# Designing a minibinder against a Magasanikbacteria RNA-binding protein

The target was an RNA-binding protein from Candidatus Magasanikbacteria, or possibly one domain of it. Its site spanned several strands and the neighbouring helices, mixing hydrophobic and basic side chains.

Target sequence: MPLSFLGDTLKNRIAAQTPLKKQLQASRIVECAKELLLEMFGKEQERNIAALFLKNRTLTISCANSAVAQEVRLRQQEIVNGVNAKIGKNEVDRIRYLL

Starting 68-residue binder: PSAREIVDGRVAELRRLAAGDPDARRRVDNFVDEMSEAFPSDRDIPENPIAVLGAIETMTKLIRPQIQ

A model of the two together, with the target as the first chain:
């Protein structure tokens, strides 16, 4: 239901501007980040670390505990570089972890 | 229903899933606070509703019990 409502509204707005493209791009960035985190931390950490959303070039990542959050903090540049490499352009500047 | 009503309903479901586990409640509370700060609820349609709904879905998967 929510997607069909959003889909109809967004189709009506495509002709006037390109906000849908930007929304889909941000969603793709989050999905690329999920893939990168799986590669970096392994499947066993899948429920302990996940990309949530991108806002203002800041990627917010859910961390199940302080040990995971410390790993994210220590590897922040690797995460930023890895996500931007998967996207093929510089879209992420920083990470925010969330406990 | 409006985008705000859809989001509010998904958040309510997320809180119900977490209600019986103090650690899950903490994670959900912190997530809702952070998401609300990043995407203010004052707007009827968030600037990026796909991102907001996607984040809620991701968080739901993280706290939902896994059954194989």
């Amino acid at each position: 239901m929510p997607l069909s409502f959003l889909g109809d509204t967004l189709k009506n707005r495509i002709a006037a501007q390109t906000p849908l493209k930007k929304q889909l791009q941000a969603s793709r960035i989050v999905e690329c980040a999920k893939e990168l985190l799986l590669e970096m931390f392994g499947k066993e950490q899948e429920r302990n670390i996940a990309a949530l959303f991108l806002k203002n070039r800041t990627l917010t990542i859910s961390c199940a505990n302080s040990a995971v959050a410390q790993e994210v903090r220590l590897r922040q540049q690797e995460i930023v570089n890895g996500v931007n490499a998967k996207i093929g352009k510089n879209e992420v500047d920083r990470i925010r972890y969330l406990l | 229903p409006s985008a705000r009503e859809i989001v509010d309903g998904r958040v309510a479901e997320l809180r119900r899933l977490a209600a019986g586990d103090p650690d899950a409640r903490r994670r959900v509370d912190n997530f809702v606070d952070e998401m609300s700060e990043a995407f203010p609820s004052d707007r009827d349609i968030p600037e990026n509703p796909i991102a907001v709904l996607g984040a809620i879905e991701t968080m739901t998967k993280l706290i939902r019990p896994q059954i194989q």

The strands presented target L52, F53 and L98, flanked by target K55, S62 and R96, while the helices contributed target Q23, K34 and R47. The binder approached with its second and third helices.

All structures and binding changes here were computed predictions, not experimental observations. A script chose the mutations, and each candidate was built from and compared with the incumbent, the best design so far. Residues belong to the binder unless marked as the target's.

## Candidate 1

The first mutations were F39L, L53F and L62F. Loop residue F39 had rested against target F53 and K55, L62 had met target R47 and A50, and L53 had no lasting partner.

Predicted affinity fell sharply. L39 lost hold of the target, the new phenylalanine at 53 found no partner, and F62 kept its packing but not the backbone hydrogen bond to target R47. Leucine may have been too small to replace the ring at 39.

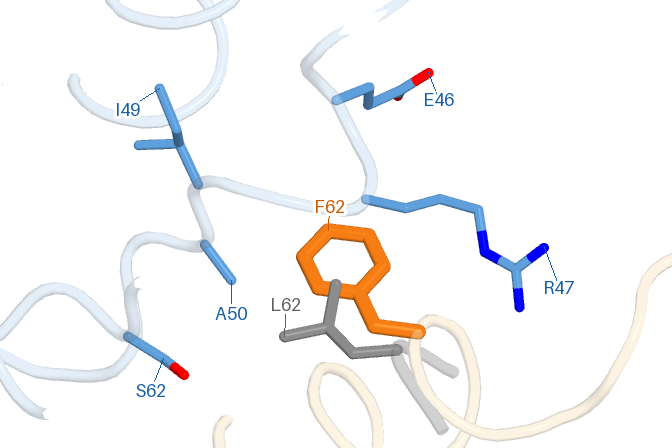
L62F near target R47, A50 and S62, with the old side chain gray, the new one orange and target residues blue. These views use one predicted model apiece and draw its polar contacts as dashes; the text follows the consensus of the predictions, so the two can differ.

## Candidate 2

R26N, R27F and N48D came next. R27 had hydrogen-bonded to target S62 and lain against target A64. R26 had grazed target A64 and L99, and N48 target Q23.

By the model, this candidate was much less likely to bind. The binder shifted, F27 settled against target L98 and L99, and N26 and D48 went unpartnered. Losing the arginine's hydrogen bond plausibly loosened an anchor.

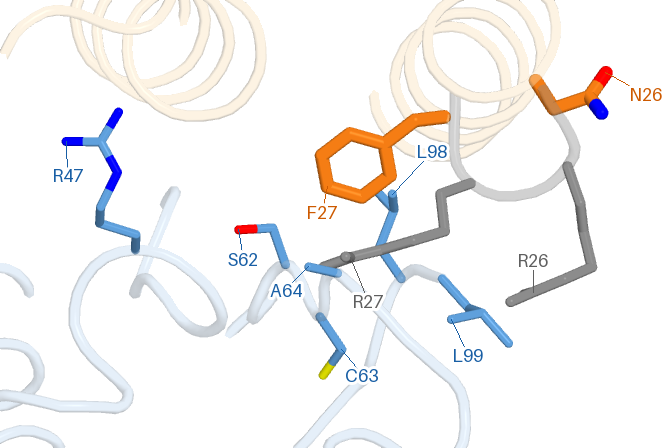
R27F and R26N near target S62, A64, L98 and L99.

## Candidate 3

This candidate combined E34W, S41D and Q66L. E34 had lain along target R96 and L98, forming a salt bridge with the arginine. Q66 had touched target R47, while S41 was free.

Predicted binding was reduced. W34 covered target F53, T60 and L98, but D41 and L66 engaged nothing. Although E37 took over the salt bridge, A55 parted from target F53, suggesting that the bulky indole disturbed nearby packing.

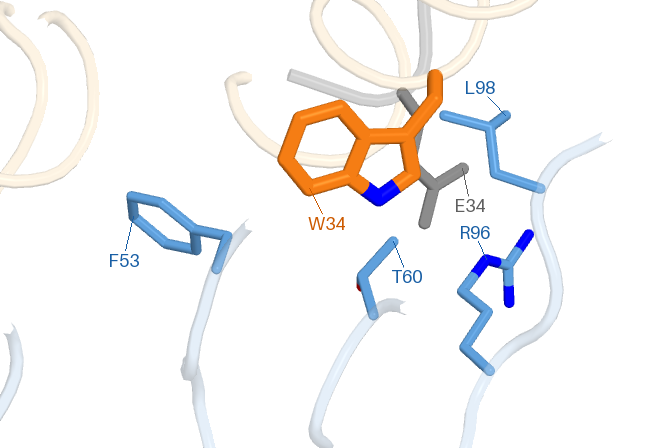
E34W among target F53, T60, R96 and L98.

## Candidate 4

R27W, F31V and K61T altered the arginine at target S62, the ring against target L52 and L98, and a lysine whose backbone bonded to target R47.

The modelled interface deteriorated. In a shifted pose, W27 bonded to target S62 and spread from target R47 to A64. However, V31 retained only target L52, and T61 scarcely reached target R47. The extra surface at 27 apparently could not offset the losses.

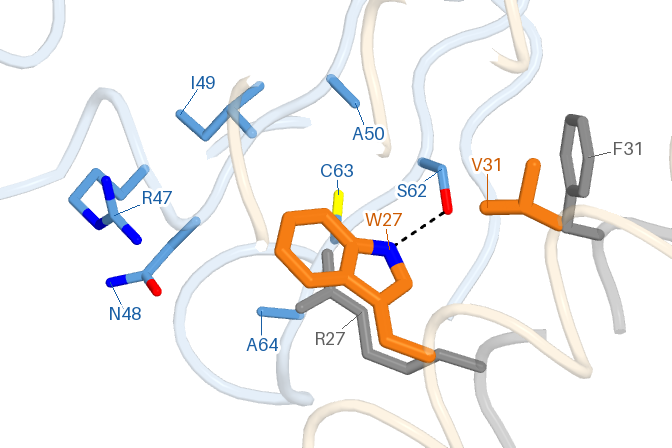
R27W and F31V with target R47, N48, S62, C63 and A64.

## Candidate 5

E34Q and A38D changed the salt-bridge partner of target R96 and an alanine beside target F53 and K55.

Predicted binding was essentially unchanged. Q34 kept the packing, while D38 preserved a backbone hydrogen bond to target K55 and paired with target R96. The relocated charge probably compensated for the one removed.

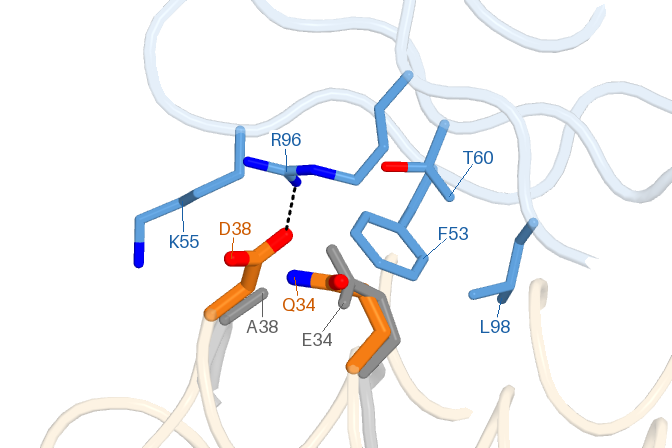
E34Q and A38D near target F53, K55, R96 and L98.

## Candidate 6

The mutations were P1S, M59L and R64Y. P1 had no target partner, M59 had brushed target L52 and S62, and the backbone of R64 had bonded to target R47.

Predicted affinity held level. S1 remained free, L59 stayed marginal, and Y64 lost the bond, which therefore seemed dispensable.

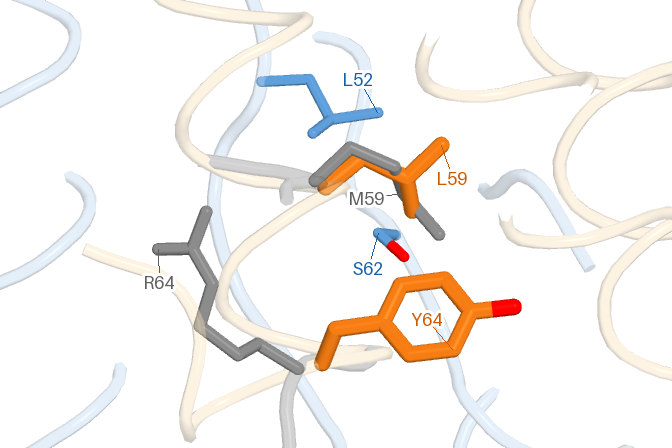
M59L and R64Y with target L52 and S62.

## Candidate 7

N30D, A55L and R64N were tried together. N30 had hydrogen-bonded to the backbone of target L99, A55 had nestled against target L52 and F53, and R64 had bonded to target R47.

The candidate was far less likely to bind, by the model, which could not place it reliably. Leucine might have crowded the strand, or aspartate might have been repelled by the terminal carboxylate of target L99, but no trustworthy contacts were available to decide.

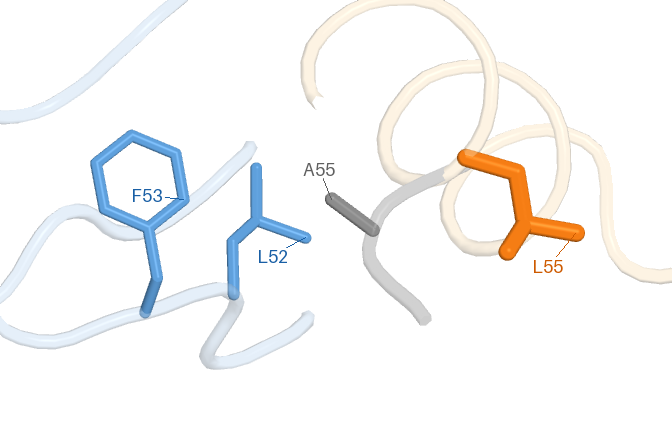
A55L beside target L52 and F53.

## Candidate 8

M35L and P49Q replaced a methionine that skimmed target F53 and a proline that leaned on target Q23.

Predicted affinity rose, and this candidate became the incumbent, carrying both mutations forward. L35 packed against target F53, and the backbones of Q49 and P46 bonded to target Q23. Branched leucine may have fitted the ring better, while removing proline freed a backbone NH for hydrogen bonding. Their contributions were not separated.

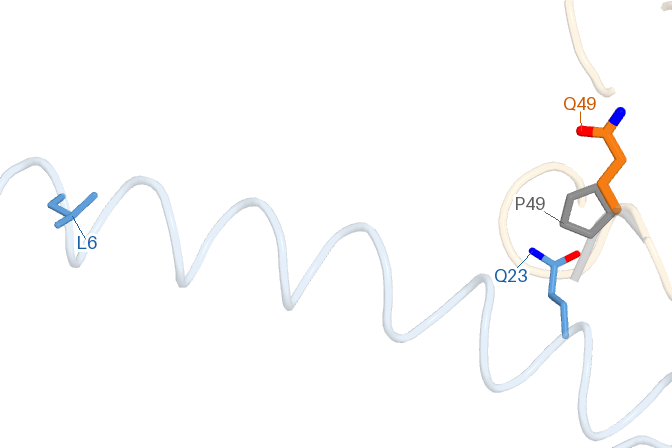
P49Q near target L6 and Q23.

## Candidate 9

N30V, R64Q and Q66E changed the residue bonded to target L99 and two neighbours of target R47.

The model predicted about the same binding. V30 exchanged its hydrogen bond for packing against target L99, while Q64 and E66 retained their contacts. F31 left target L98, but R27 gained a bond to the backbone of target R47, perhaps balancing the loss.

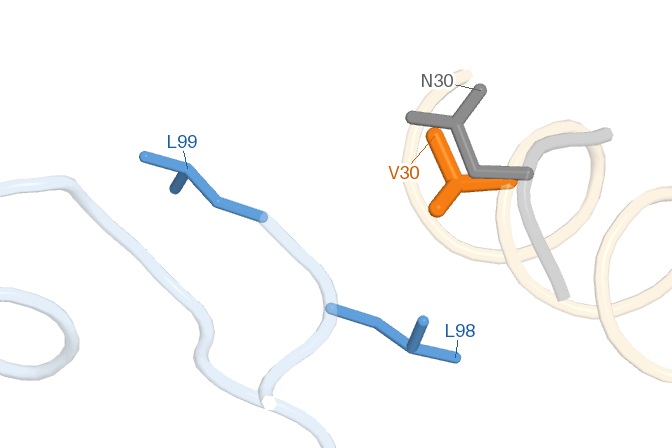
N30V beside target L98 and L99.

## Candidate 10

E34W was paired with Q66E. In the incumbent, E34 touched target F53, R96 and L98 and held the salt bridge, and Q66 lay against target R47.

Predicted binding was greatly reduced. W34 added a hydrogen bond to target T60 but lacked the salt bridge, and E66 hardly reached target R47. L35, A38 and A55 all lost target F53. Since Q66E had been tolerated in candidate 9, tryptophan was the likelier cause, again seeming to displace its neighbours.

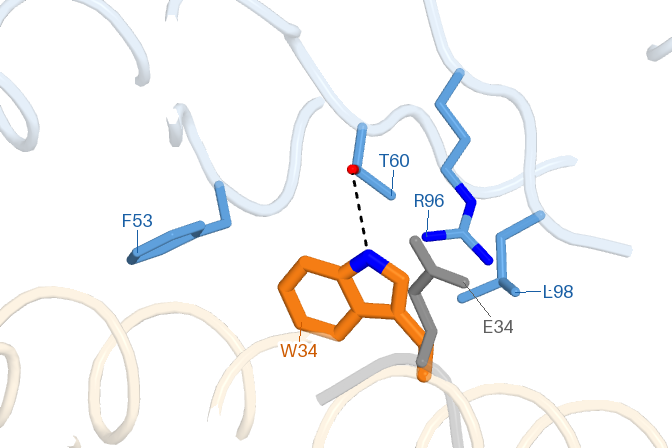
E34W against target F53, T60, R96 and L98.

## Candidate 11

R26V, F39Q and L62Q replaced a marginal neighbour of target A64 and L99, the ring against target F53 and K55, and the leucine at target R47 and A50.

The modelled interface deteriorated badly. Q62 hydrogen-bonded to target S62 and the backbone of target R47, but V26 disengaged and Q39 only brushed target K55. L35 also left target F53, and bonds to target Q23 were lost. New polar contacts apparently could not replace hydrophobic packing, although positions 39 and 62 had again changed together.

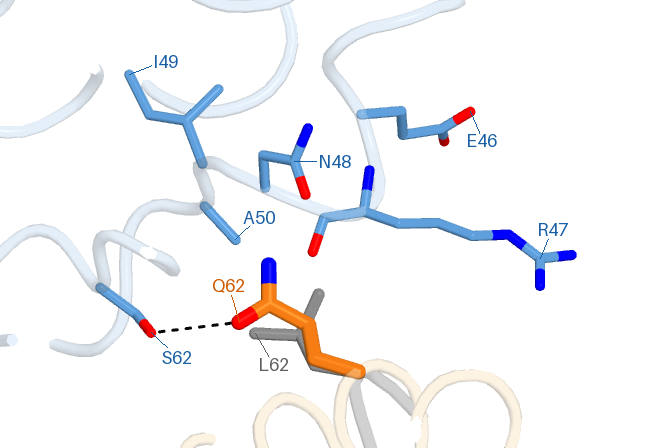
L62Q near target R47, A50 and S62.

## Candidate 12

I63W and Q66Y put aromatic rings where I63 had grazed target R47 and Q66 had rested on it.

Predicted affinity scarcely moved. W63 remained peripheral, Y66 lost contact, and L62 left target A50. This end of the helix appeared to contribute little.

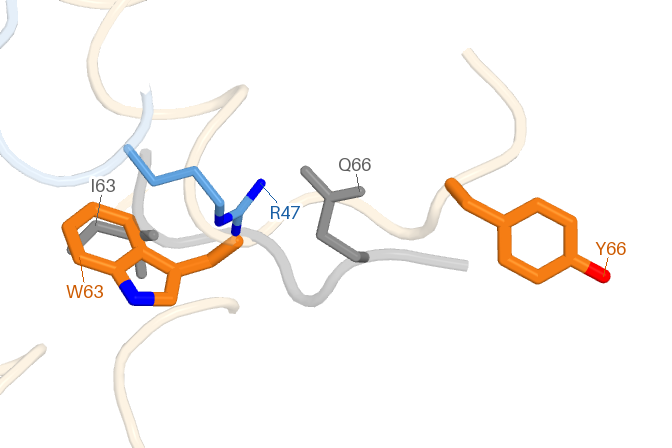
I63W and Q66Y near target R47.

## Candidate 13

A38E and Q49Y changed residues whose backbones bonded to target K55 and Q23, respectively. A38 had also touched target F53.

Predicted binding stayed much the same. All these contacts survived, presumably because the hydrogen bonds did not require particular side chains.

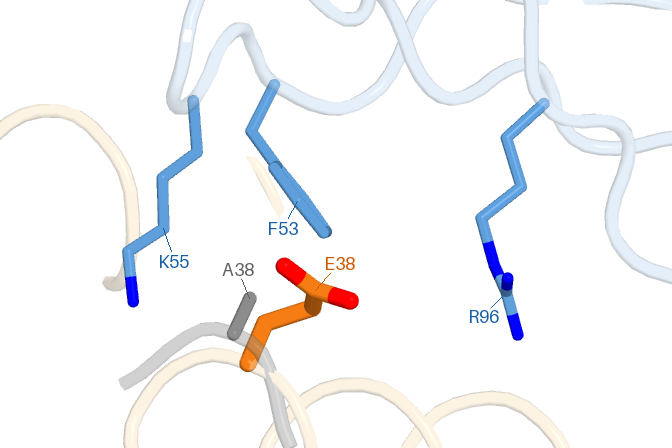
A38E near target F53, K55 and R96.

## Candidate 14

R27E reversed the charge beside target S62 and A64, while A51L enlarged a residue just within reach of target Q23 and F53.

Predicted affinity dropped steeply. The binder moved, E27 disengaged, and L51 met target S27. Every replacement of R27 had accompanied a shifted, poorer pose, suggesting that arginine helped orient the binder, though none was tested alone.

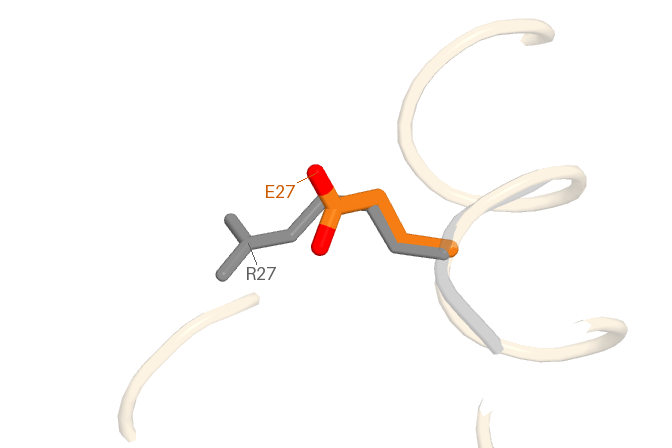
R27E, with the old binder laid onto the new pose and no target residue close enough to be drawn.

## Candidate 15

This candidate carried E13A, P46A and V52M. Only P46 had engaged the target, through a backbone bond to target Q23.

Predicted binding was improved, and all three mutations passed into the new incumbent. A46 only grazed target Q23, and A13 and M52 remained free. P65 met target R47, but the backbones of K61, L62 and R64 lost their bonds to it. These contacts did not explain the gain, which may have arisen within the binder's own fold.

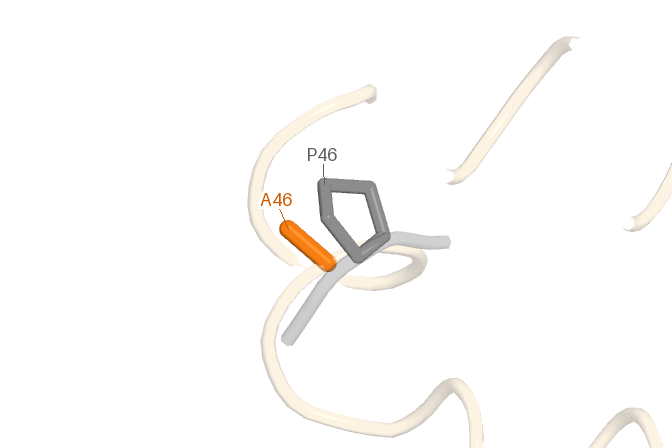
P46A, with no target residue close enough to be drawn.

## Candidate 16

Q49A and A51Q changed a residue bonded through its backbone to target Q23 and an alanine at the fringe of target L52 and F53.

The modelled interface was no better or worse overall. A49 kept the bond, as expected of a main-chain interaction. Q51 reached target F53 and bonded to the backbone of target L54, perhaps offsetting the loss of E34's packing against target R96 and E47's bond to target Q23.

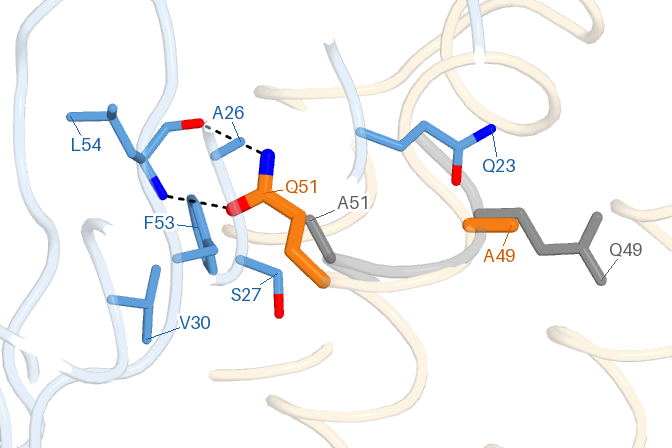
A51Q and Q49A near target Q23, F53 and L54.

## Candidate 17

The mutations were N48R, A55L and T58I. N48 had skimmed target Q23 and K55, A55 had fitted against target L52 and F53, and T58 had touched target L52 and hydrogen-bonded to target K34.

By the model, binding became much less likely. R48 brought positive charge close to target K55, and I58 could not keep the hydrogen bond. L55 retained its partners, but L35 and F39 lost target F53, and F31 lost target L98. Repulsion, crowding and the missing hydroxyl could each have contributed.

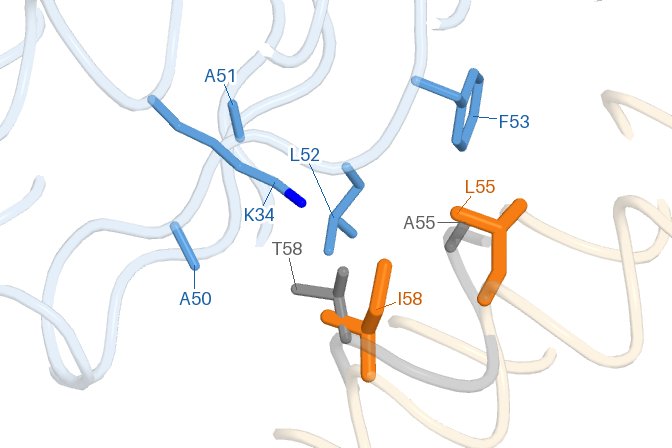
T58I and A55L near target K34, L52 and F53.

## What the predictions favored

The best design was candidate 15, carrying E13A, M35L, P46A, P49Q and V52M. Its interface was modelled with confidence, and its predicted binding was far better than the starting design's.

Final sequence: PSAREIVDGRVAALRRLAAGDPDARRRVDNFVDELSEAFPSDRDIAENQIAMLGAIETMTKLIRPQIQ

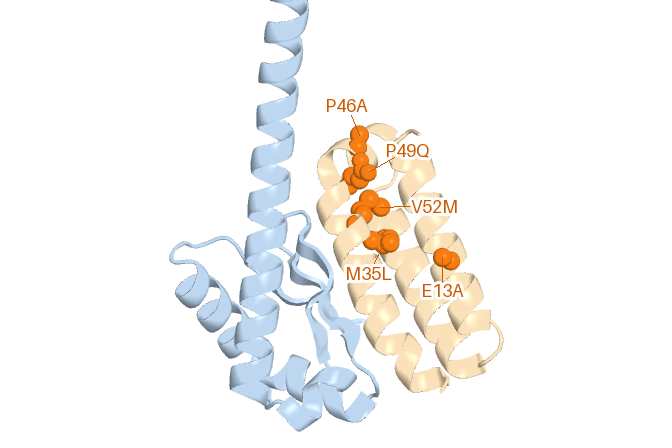
The final complex, with the target pale blue, the binder pale orange and side chains that differ from the start shown as orange spheres.

The predictions favored close hydrophobic packing over target L52, F53 and L98, supplied by phenylalanines at 31 and 39, leucine at 35 and a small alanine at 55. Leucine at 62 covered target R47 and A50. Around this core, they favored arginine at 27 for target S62, threonine at 58 for target K34, and an acid at 34 or 38 for target R96. D44 also paired with target K55. At 49, glutamine, tyrosine and alanine all allowed the backbone bond to target Q23 that proline lacked.

Because mutations came in groups, these preferences remained inferences. The predictions argued against tryptophan at 34, leucine at 55, positive charge near target K55, and giving up R27, the rings at 31 and 39, or the hydroxyl at 58.